Engineer: The target is a UPF0033 domain-containing protein from Betaproteobacteria, possibly just one domain of it: MQKGKAAPHPRPNAVLDIRGVSCPGPIVEAKKLLDAMQPGEVLQLISNCPGAPADVNAWVRTKSLELAAMHESARGEYEFYIRKK

The starting design is a 67-residue minibinder: SKKVIRIEFKNLSIEFELDDDKVKVEIIERGASRRVRKMVRDVATAILKDLEKELEERKAARAAANQ

Predicted complex (target, then binder):
Amino acid sequence: MQKGKAAPHPRPNAVLDIRGVSCPGPIVEAKKLLDAMQPGEVLQLISNCPGAPADVNAWVRTKSLELAAMHESARGEYEFYIRKK
Amino acid sequence: SKKVIRIEFKNLSIEFELDDDKVKVEIIERGASRRVRKMVRDVATAILKDLEKELEERKAARAAANQ
Repeated sequence: MQKGKAAPHPRPNAVLDIRGVSCPGPIVEAKKLLDAMQPGEVLQLISNCPGAPADVNAWVRTKSLELAAMHESARGEYEFYIRKK
Repeated sequence: SKKVIRIEFKNLSIEFELDDDKVKVEIIERGASRRVRKMVRDVATAILKDLEKELEERKAARAAANQ
């Protein structure tokens, strides 16, 4: 869901740009990185996996993660800003 | 066709480039801690494994196309 042309987002502490990588392997690695990050750190995850929005939404249902921002940067390409709580 | 994958975390940056012939890896490190290096290394290893598998698939497809 697009929230505007230039949706604000926190400054990321980590970037993982995995557009074009075979799903779901790199998505699993993104979750492992998030699990090891310090509270307050933000991961920018850039992915074109069709299942990425569902995976991210499932992750943030836990009390340890927050979806700080999200937008579709191109058709089928997503940028998620995930904060470790 | 060229595929570029990127990891940046603290003072460590890794970029992977896959073309039809090889996977290139560039690492830039500016005093990254041992914890950061270990975490990024684990993710990078998984990415590299996936890219090397794709490279072998590209080579196989090219060989089949020459028949």

How does it sit?

Analyst: All structures and outcomes here are computed, with no experimental measurement. The binder's first strand pairs with a target strand, R6 and E8 making backbone hydrogen bonds to target D17 and V15. Along it, K3 meets target G20, I5 and I7 cover hydrophobic side chains, F9 touches target A14, L33 and M37, and K10 forms a salt bridge with target E41. The binder's helix lays M39 against target L33 and A36, and V43 and A46 against target E29.

Engineer: Each round is compared with the incumbent, the best design so far. What does D50P+E54T do?

Analyst: On the binder's helix, D50 grazes target V21, S22, G25 and P26, and E54 grazes target G20. Predicted binding is weaker. Neither new residue keeps a steady contact. Proline may disturb the helix, though the two substitutions can't be separated.

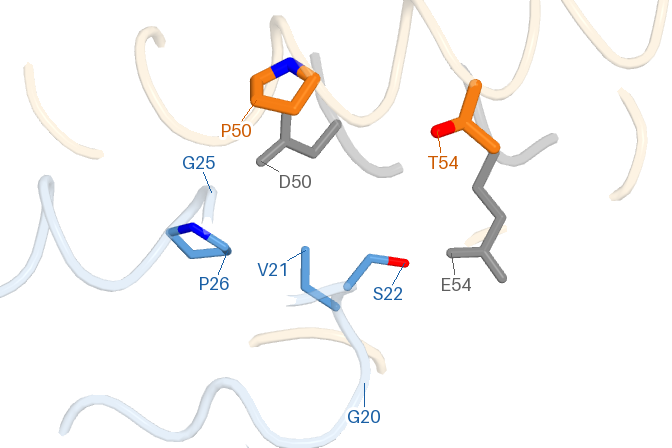
D50P+E54T near target G20, V21, S22, G25 and P26, with old side chains gray, new ones orange and target residues blue. Each close-up shows one of several predicted models, with close polar atoms joined by dashes; only those that persist from model to model count as bonds in the text.

Engineer: What about I5K?

Analyst: Binder I5 rests on target I18 and V21. The substitution is expected to hurt. No reliable pose emerges, plausibly because a charged lysine suits that hydrophobic patch poorly.

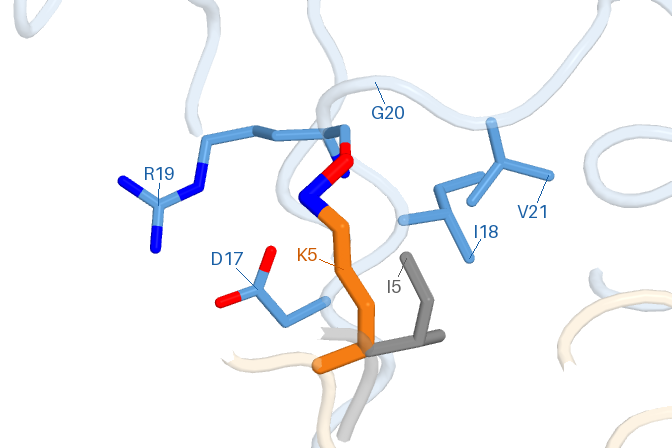
I5K beside target D17 through V21.

Engineer: And E15R+A32P?

Analyst: Binder E15, on the second strand, and A32, in a loop, have no lasting target contact. Predicted affinity rises sharply, and this becomes the incumbent. The new residues also stay off the target, but binder D42 now forms a salt bridge with target K32, close to the like-charged target E29. Proline might stiffen the loop, or arginine shift the charge balance; neither can be credited alone.

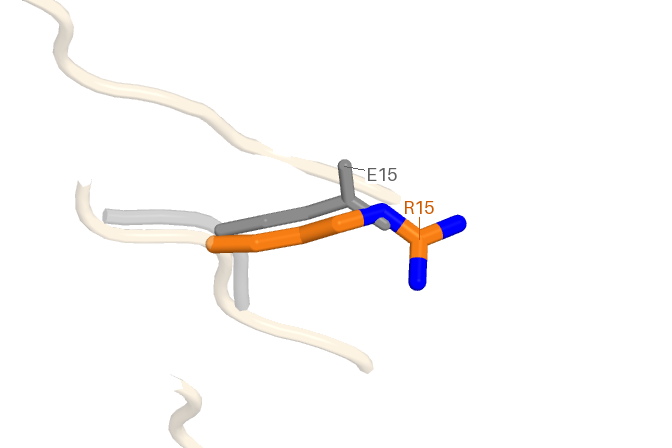
E15R, with no target residue close enough to draw.

Engineer: With those carried forward, what does E54L do?

Analyst: Binder E54 only brushes target G20. Predicted binding is much weaker. Leucine skims target S22, while binder K3 loses its hydrogen bond to the target G20 backbone and D42 stops packing against target K32. A polar side chain may suit this peripheral site better.

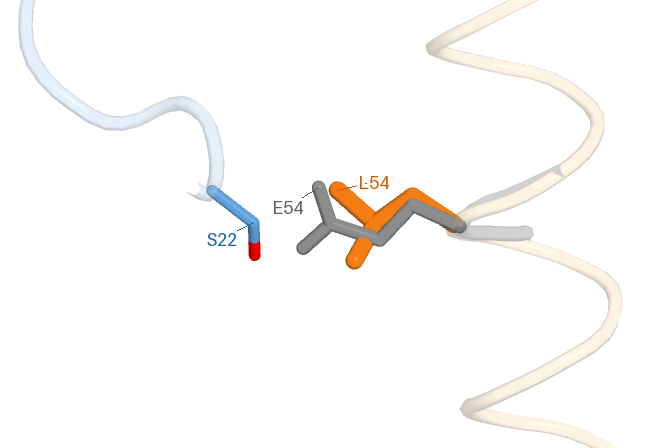
E54L near target S22, with the old binder laid onto the new pose.

Engineer: How does I7S fare?

Analyst: Binder I7, in the paired strand, leans on target L16. Predicted affinity falls steeply. The binder can't be placed with confidence, which suggests that serine is too small and polar to cover that leucine.

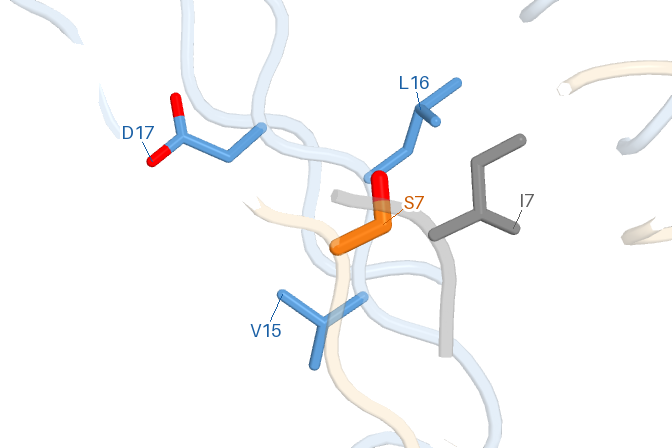
I7S beside target V15, L16 and D17.

Engineer: What happens with V4A+E8N?

Analyst: Binder V4 lightly touches target R19, and E8 pairs with the backbone of target V15. Together the substitutions are expected to hurt badly. Both contacts survive, but binder D42 loses its salt bridge to target K32. Alanine and asparagine are both poor strand formers, so the paired strand may be less stable.

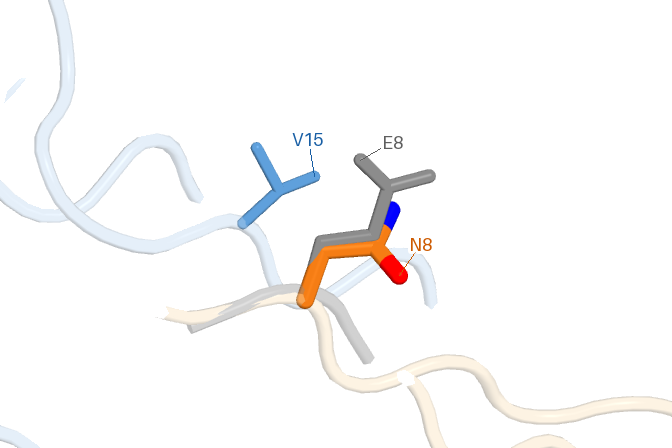
E8N beside target V15.

Engineer: And I7M+E8R?

Analyst: These replace the binder residues meeting target L16 and V15. Predicted binding is far weaker. Methionine lies against target L33 instead of L16, while arginine keeps the backbone bond and rests on V15. Binder R6 loses its packing with target D17 and sits near target R19. Altered packing or repulsion between positive charges could be responsible.

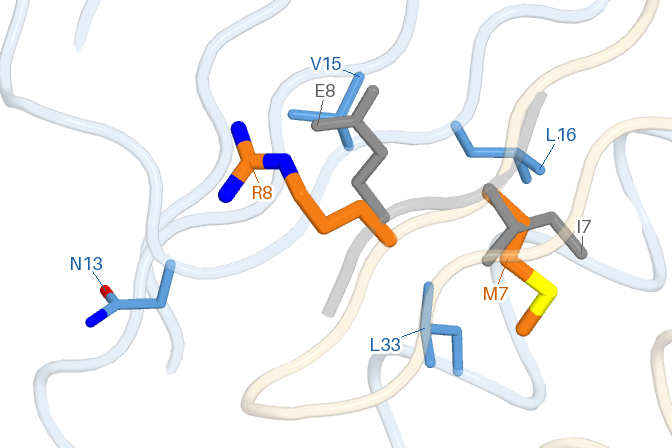
I7M+E8R with target N13, V15, L16 and L33.

Engineer: What does D42E do?

Analyst: Binder D42, on the helix, forms the salt bridge with target K32, near target E29. There is a large fall in predicted affinity. Glutamate holds no steady contact, and binder M39, V43 and A46 each lose some packing. Since the charge is unchanged, the extra length probably fits this pose poorly.

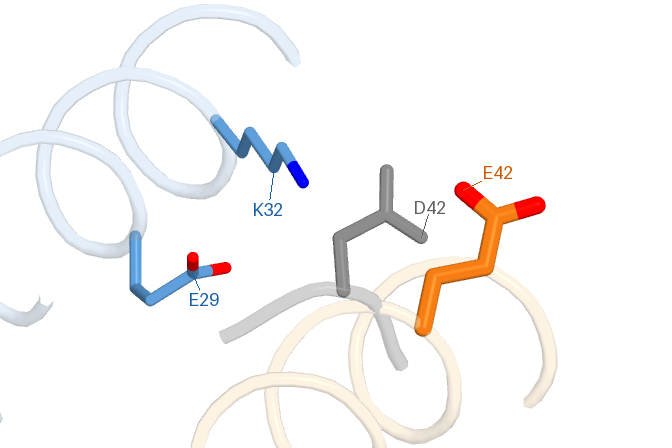
D42E with target E29 and K32.

Engineer: How about K3H+E8V?

Analyst: Binder K3 touches target G20 and hydrogen-bonds to its backbone, while E8 pairs with target V15. This is expected to hurt considerably. Histidine still touches G20 but lacks the hydrogen bond; valine keeps the pairing and adds packing on V15. The lost bond may matter, as may binder D50 approaching the like-charged target E29.

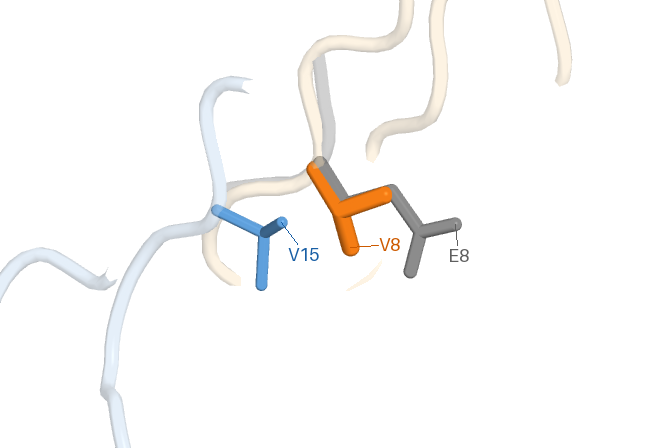
E8V beside target V15.

Engineer: What comes of I47W?

Analyst: In the incumbent, I47 on the binder's helix nestles against target I18 and P26. Predicted binding is much weaker. Tryptophan instead lies against target E29 and hydrogen-bonds to it, the pose shifts, and binder M39 leaves target L33 and M37. The ring seems not to fit where isoleucine does.

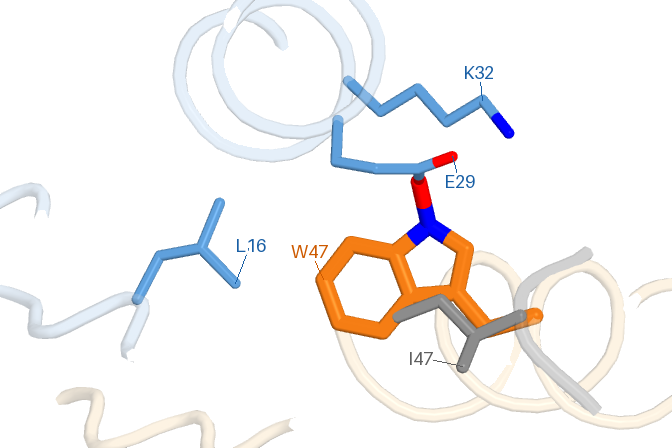
I47W with target L16, E29 and K32, the old binder laid onto the new pose.

Engineer: And E8L+F9D?

Analyst: Binder E8 pairs with target V15, and F9 in the incumbent covers target N13, A14 and E41. Predicted affinity falls a long way, and no dependable pose remains. Aspartate removes the aromatic surface and would put a negative charge near target E41, a likely cost, though leucine may contribute too.

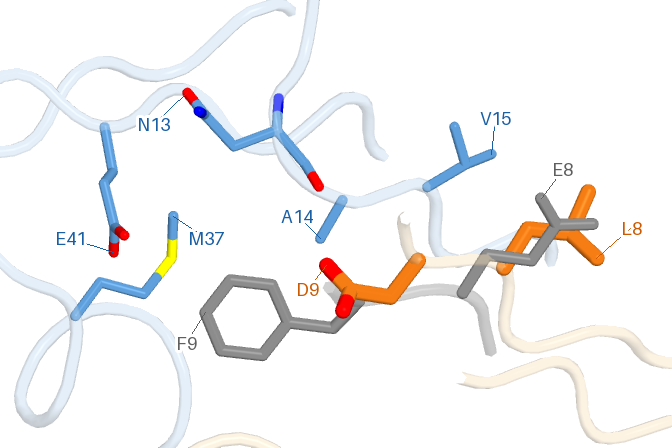
E8L+F9D with target N13, A14, V15, M37 and E41.

Engineer: What about E8Q+I47L?

Analyst: Binder E8 bonds to the target V15 backbone, and I47 contacts target I18 and P26. The pair is expected to hurt greatly. Glutamine preserves the backbone bond. Leucine keeps target I18 but trades P26 for V21 and E29, so its different branching may seat the helix less well, though its effect isn't isolated.

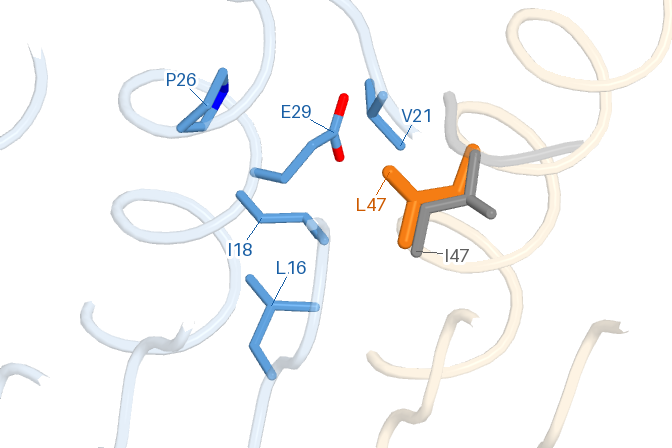
I47L among target L16, I18, V21, P26 and E29.

Engineer: How does I47M do?

Analyst: It replaces the same isoleucine against target I18 and P26. Predicted binding is far weaker, with no trustworthy pose to inspect. Methionine is hydrophobic too, so the site appears to need isoleucine's compact, beta-branched shape as well.

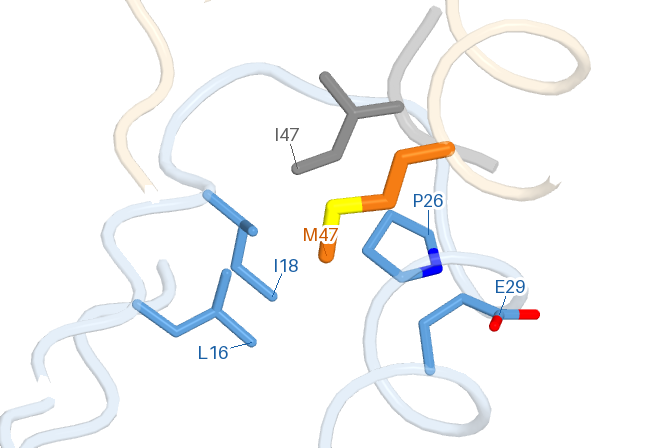
I47M with target L16, I18, P26 and E29.

Engineer: What does E8L+E54D give?

Analyst: Binder E8 pairs with target V15, and E54 just reaches target G20. Predicted affinity falls sharply. Leucine retains the pairing and packs against V15, aspartate has no stable contact, and binder I7 comes off target L16. That loss, or aspartate's lower helix preference, might outweigh the added packing.

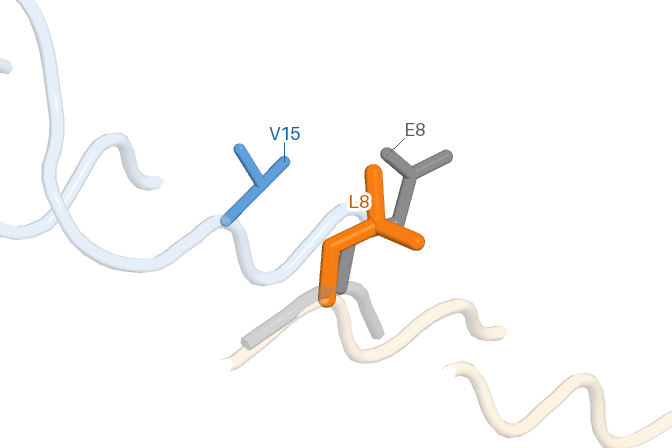
E8L beside target V15.

Engineer: And E54K?

Analyst: The binder's glutamate again has only its glancing contact with target G20. Predicted binding is weaker, even though lysine gains a hydrogen bond to target S22. The contacts don't explain why glutamate is preferred.

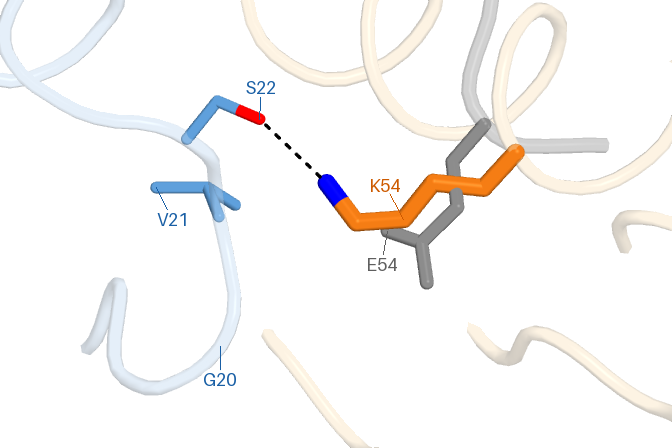
E54K near target G20, V21 and S22.

Engineer: What happens with F9Y?

Analyst: Binder F9 sits against target N13, A14 and E41. The substitution is expected to hurt. Tyrosine touches target A14, M37 and E41 and hydrogen-bonds to E41, but binder R6 loses packing with target D17, as does M39 with target L33. Accommodating the hydroxyl may cost more than its bond returns.

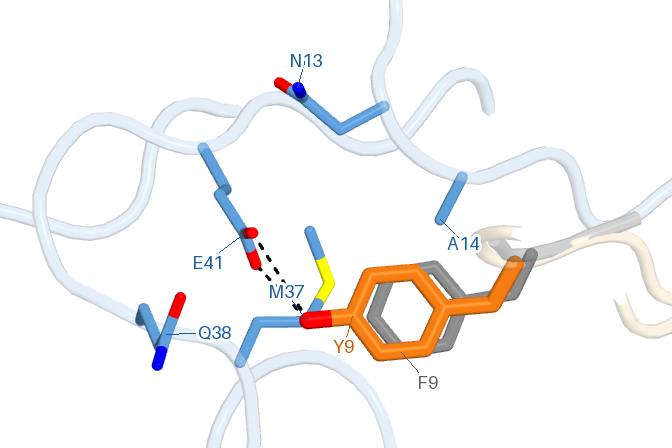
F9Y with target N13, A14, M37, Q38 and E41.

Engineer: How about L12A?

Analyst: Binder L12, on the second strand, has no steady contact with the target. Predicted binding is much stronger, making this the incumbent. Alanine has no steady contact either, but the pose shifts. Binder K3 moves from target G20 to V21, I7 adds target L33, and R35 meets target Q38. A smaller side chain may let the binder's strands and helix settle differently against the target.

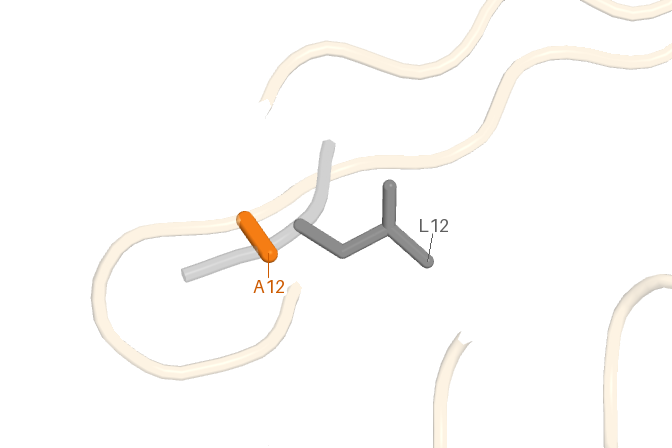
L12A, with no target residue close enough to draw.

Engineer: Which design is best overall?

Analyst: The one carrying L12A+E15R+A32P, with a confidently modelled interface and predicted binding far stronger than at the start: SKKVIRIEFKNASIRFELDDDKVKVEIIERGPSRRVRKMVRDVATAILKDLEKELEERKAARAAANQ

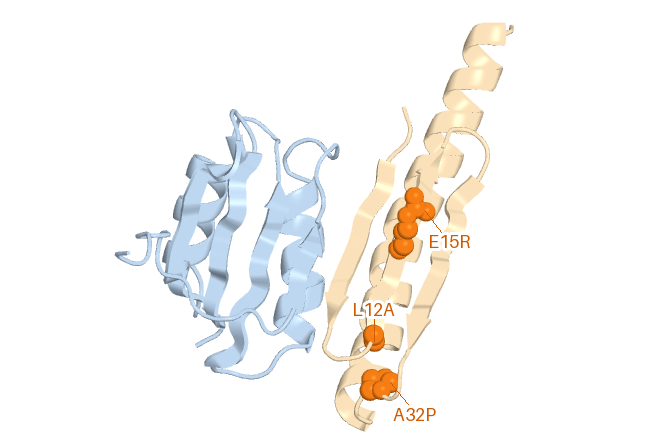
The whole final complex, target pale blue and binder pale orange, with the side chains of L12A+E15R+A32P as orange spheres.

Engineer: So what does this target want from a binder?

Analyst: The predictions favor a strand that pairs with the target's, through the backbones of binder R6 and E8 at target D17 and V15. It should present hydrophobic side chains: isoleucine at 5 for target I18, isoleucine at 7 for target L16 and L33, and phenylalanine at 9 for target A14.

Alongside it they favor a helix with M39 on target A36 and M37, V43 on target L33, and isoleucine at 47, which ends up against target E29. Both improved designs also offer target K32 an aspartate, first binder D42 and, in the final pose, D50.

They argue against lysine at binder position 5, serine at 7, tyrosine at 9, a longer acid at 42, other hydrophobic shapes at 47, and replacing E54. Every design that replaces E8 also has weaker predicted binding, though each carries a second substitution. A new hydrogen bond is not enough, as I47W, E54K and F9Y show. The predicted gains come from keeping the contacting side chains and changing residues away from the interface, which may influence how the strand and helix sit.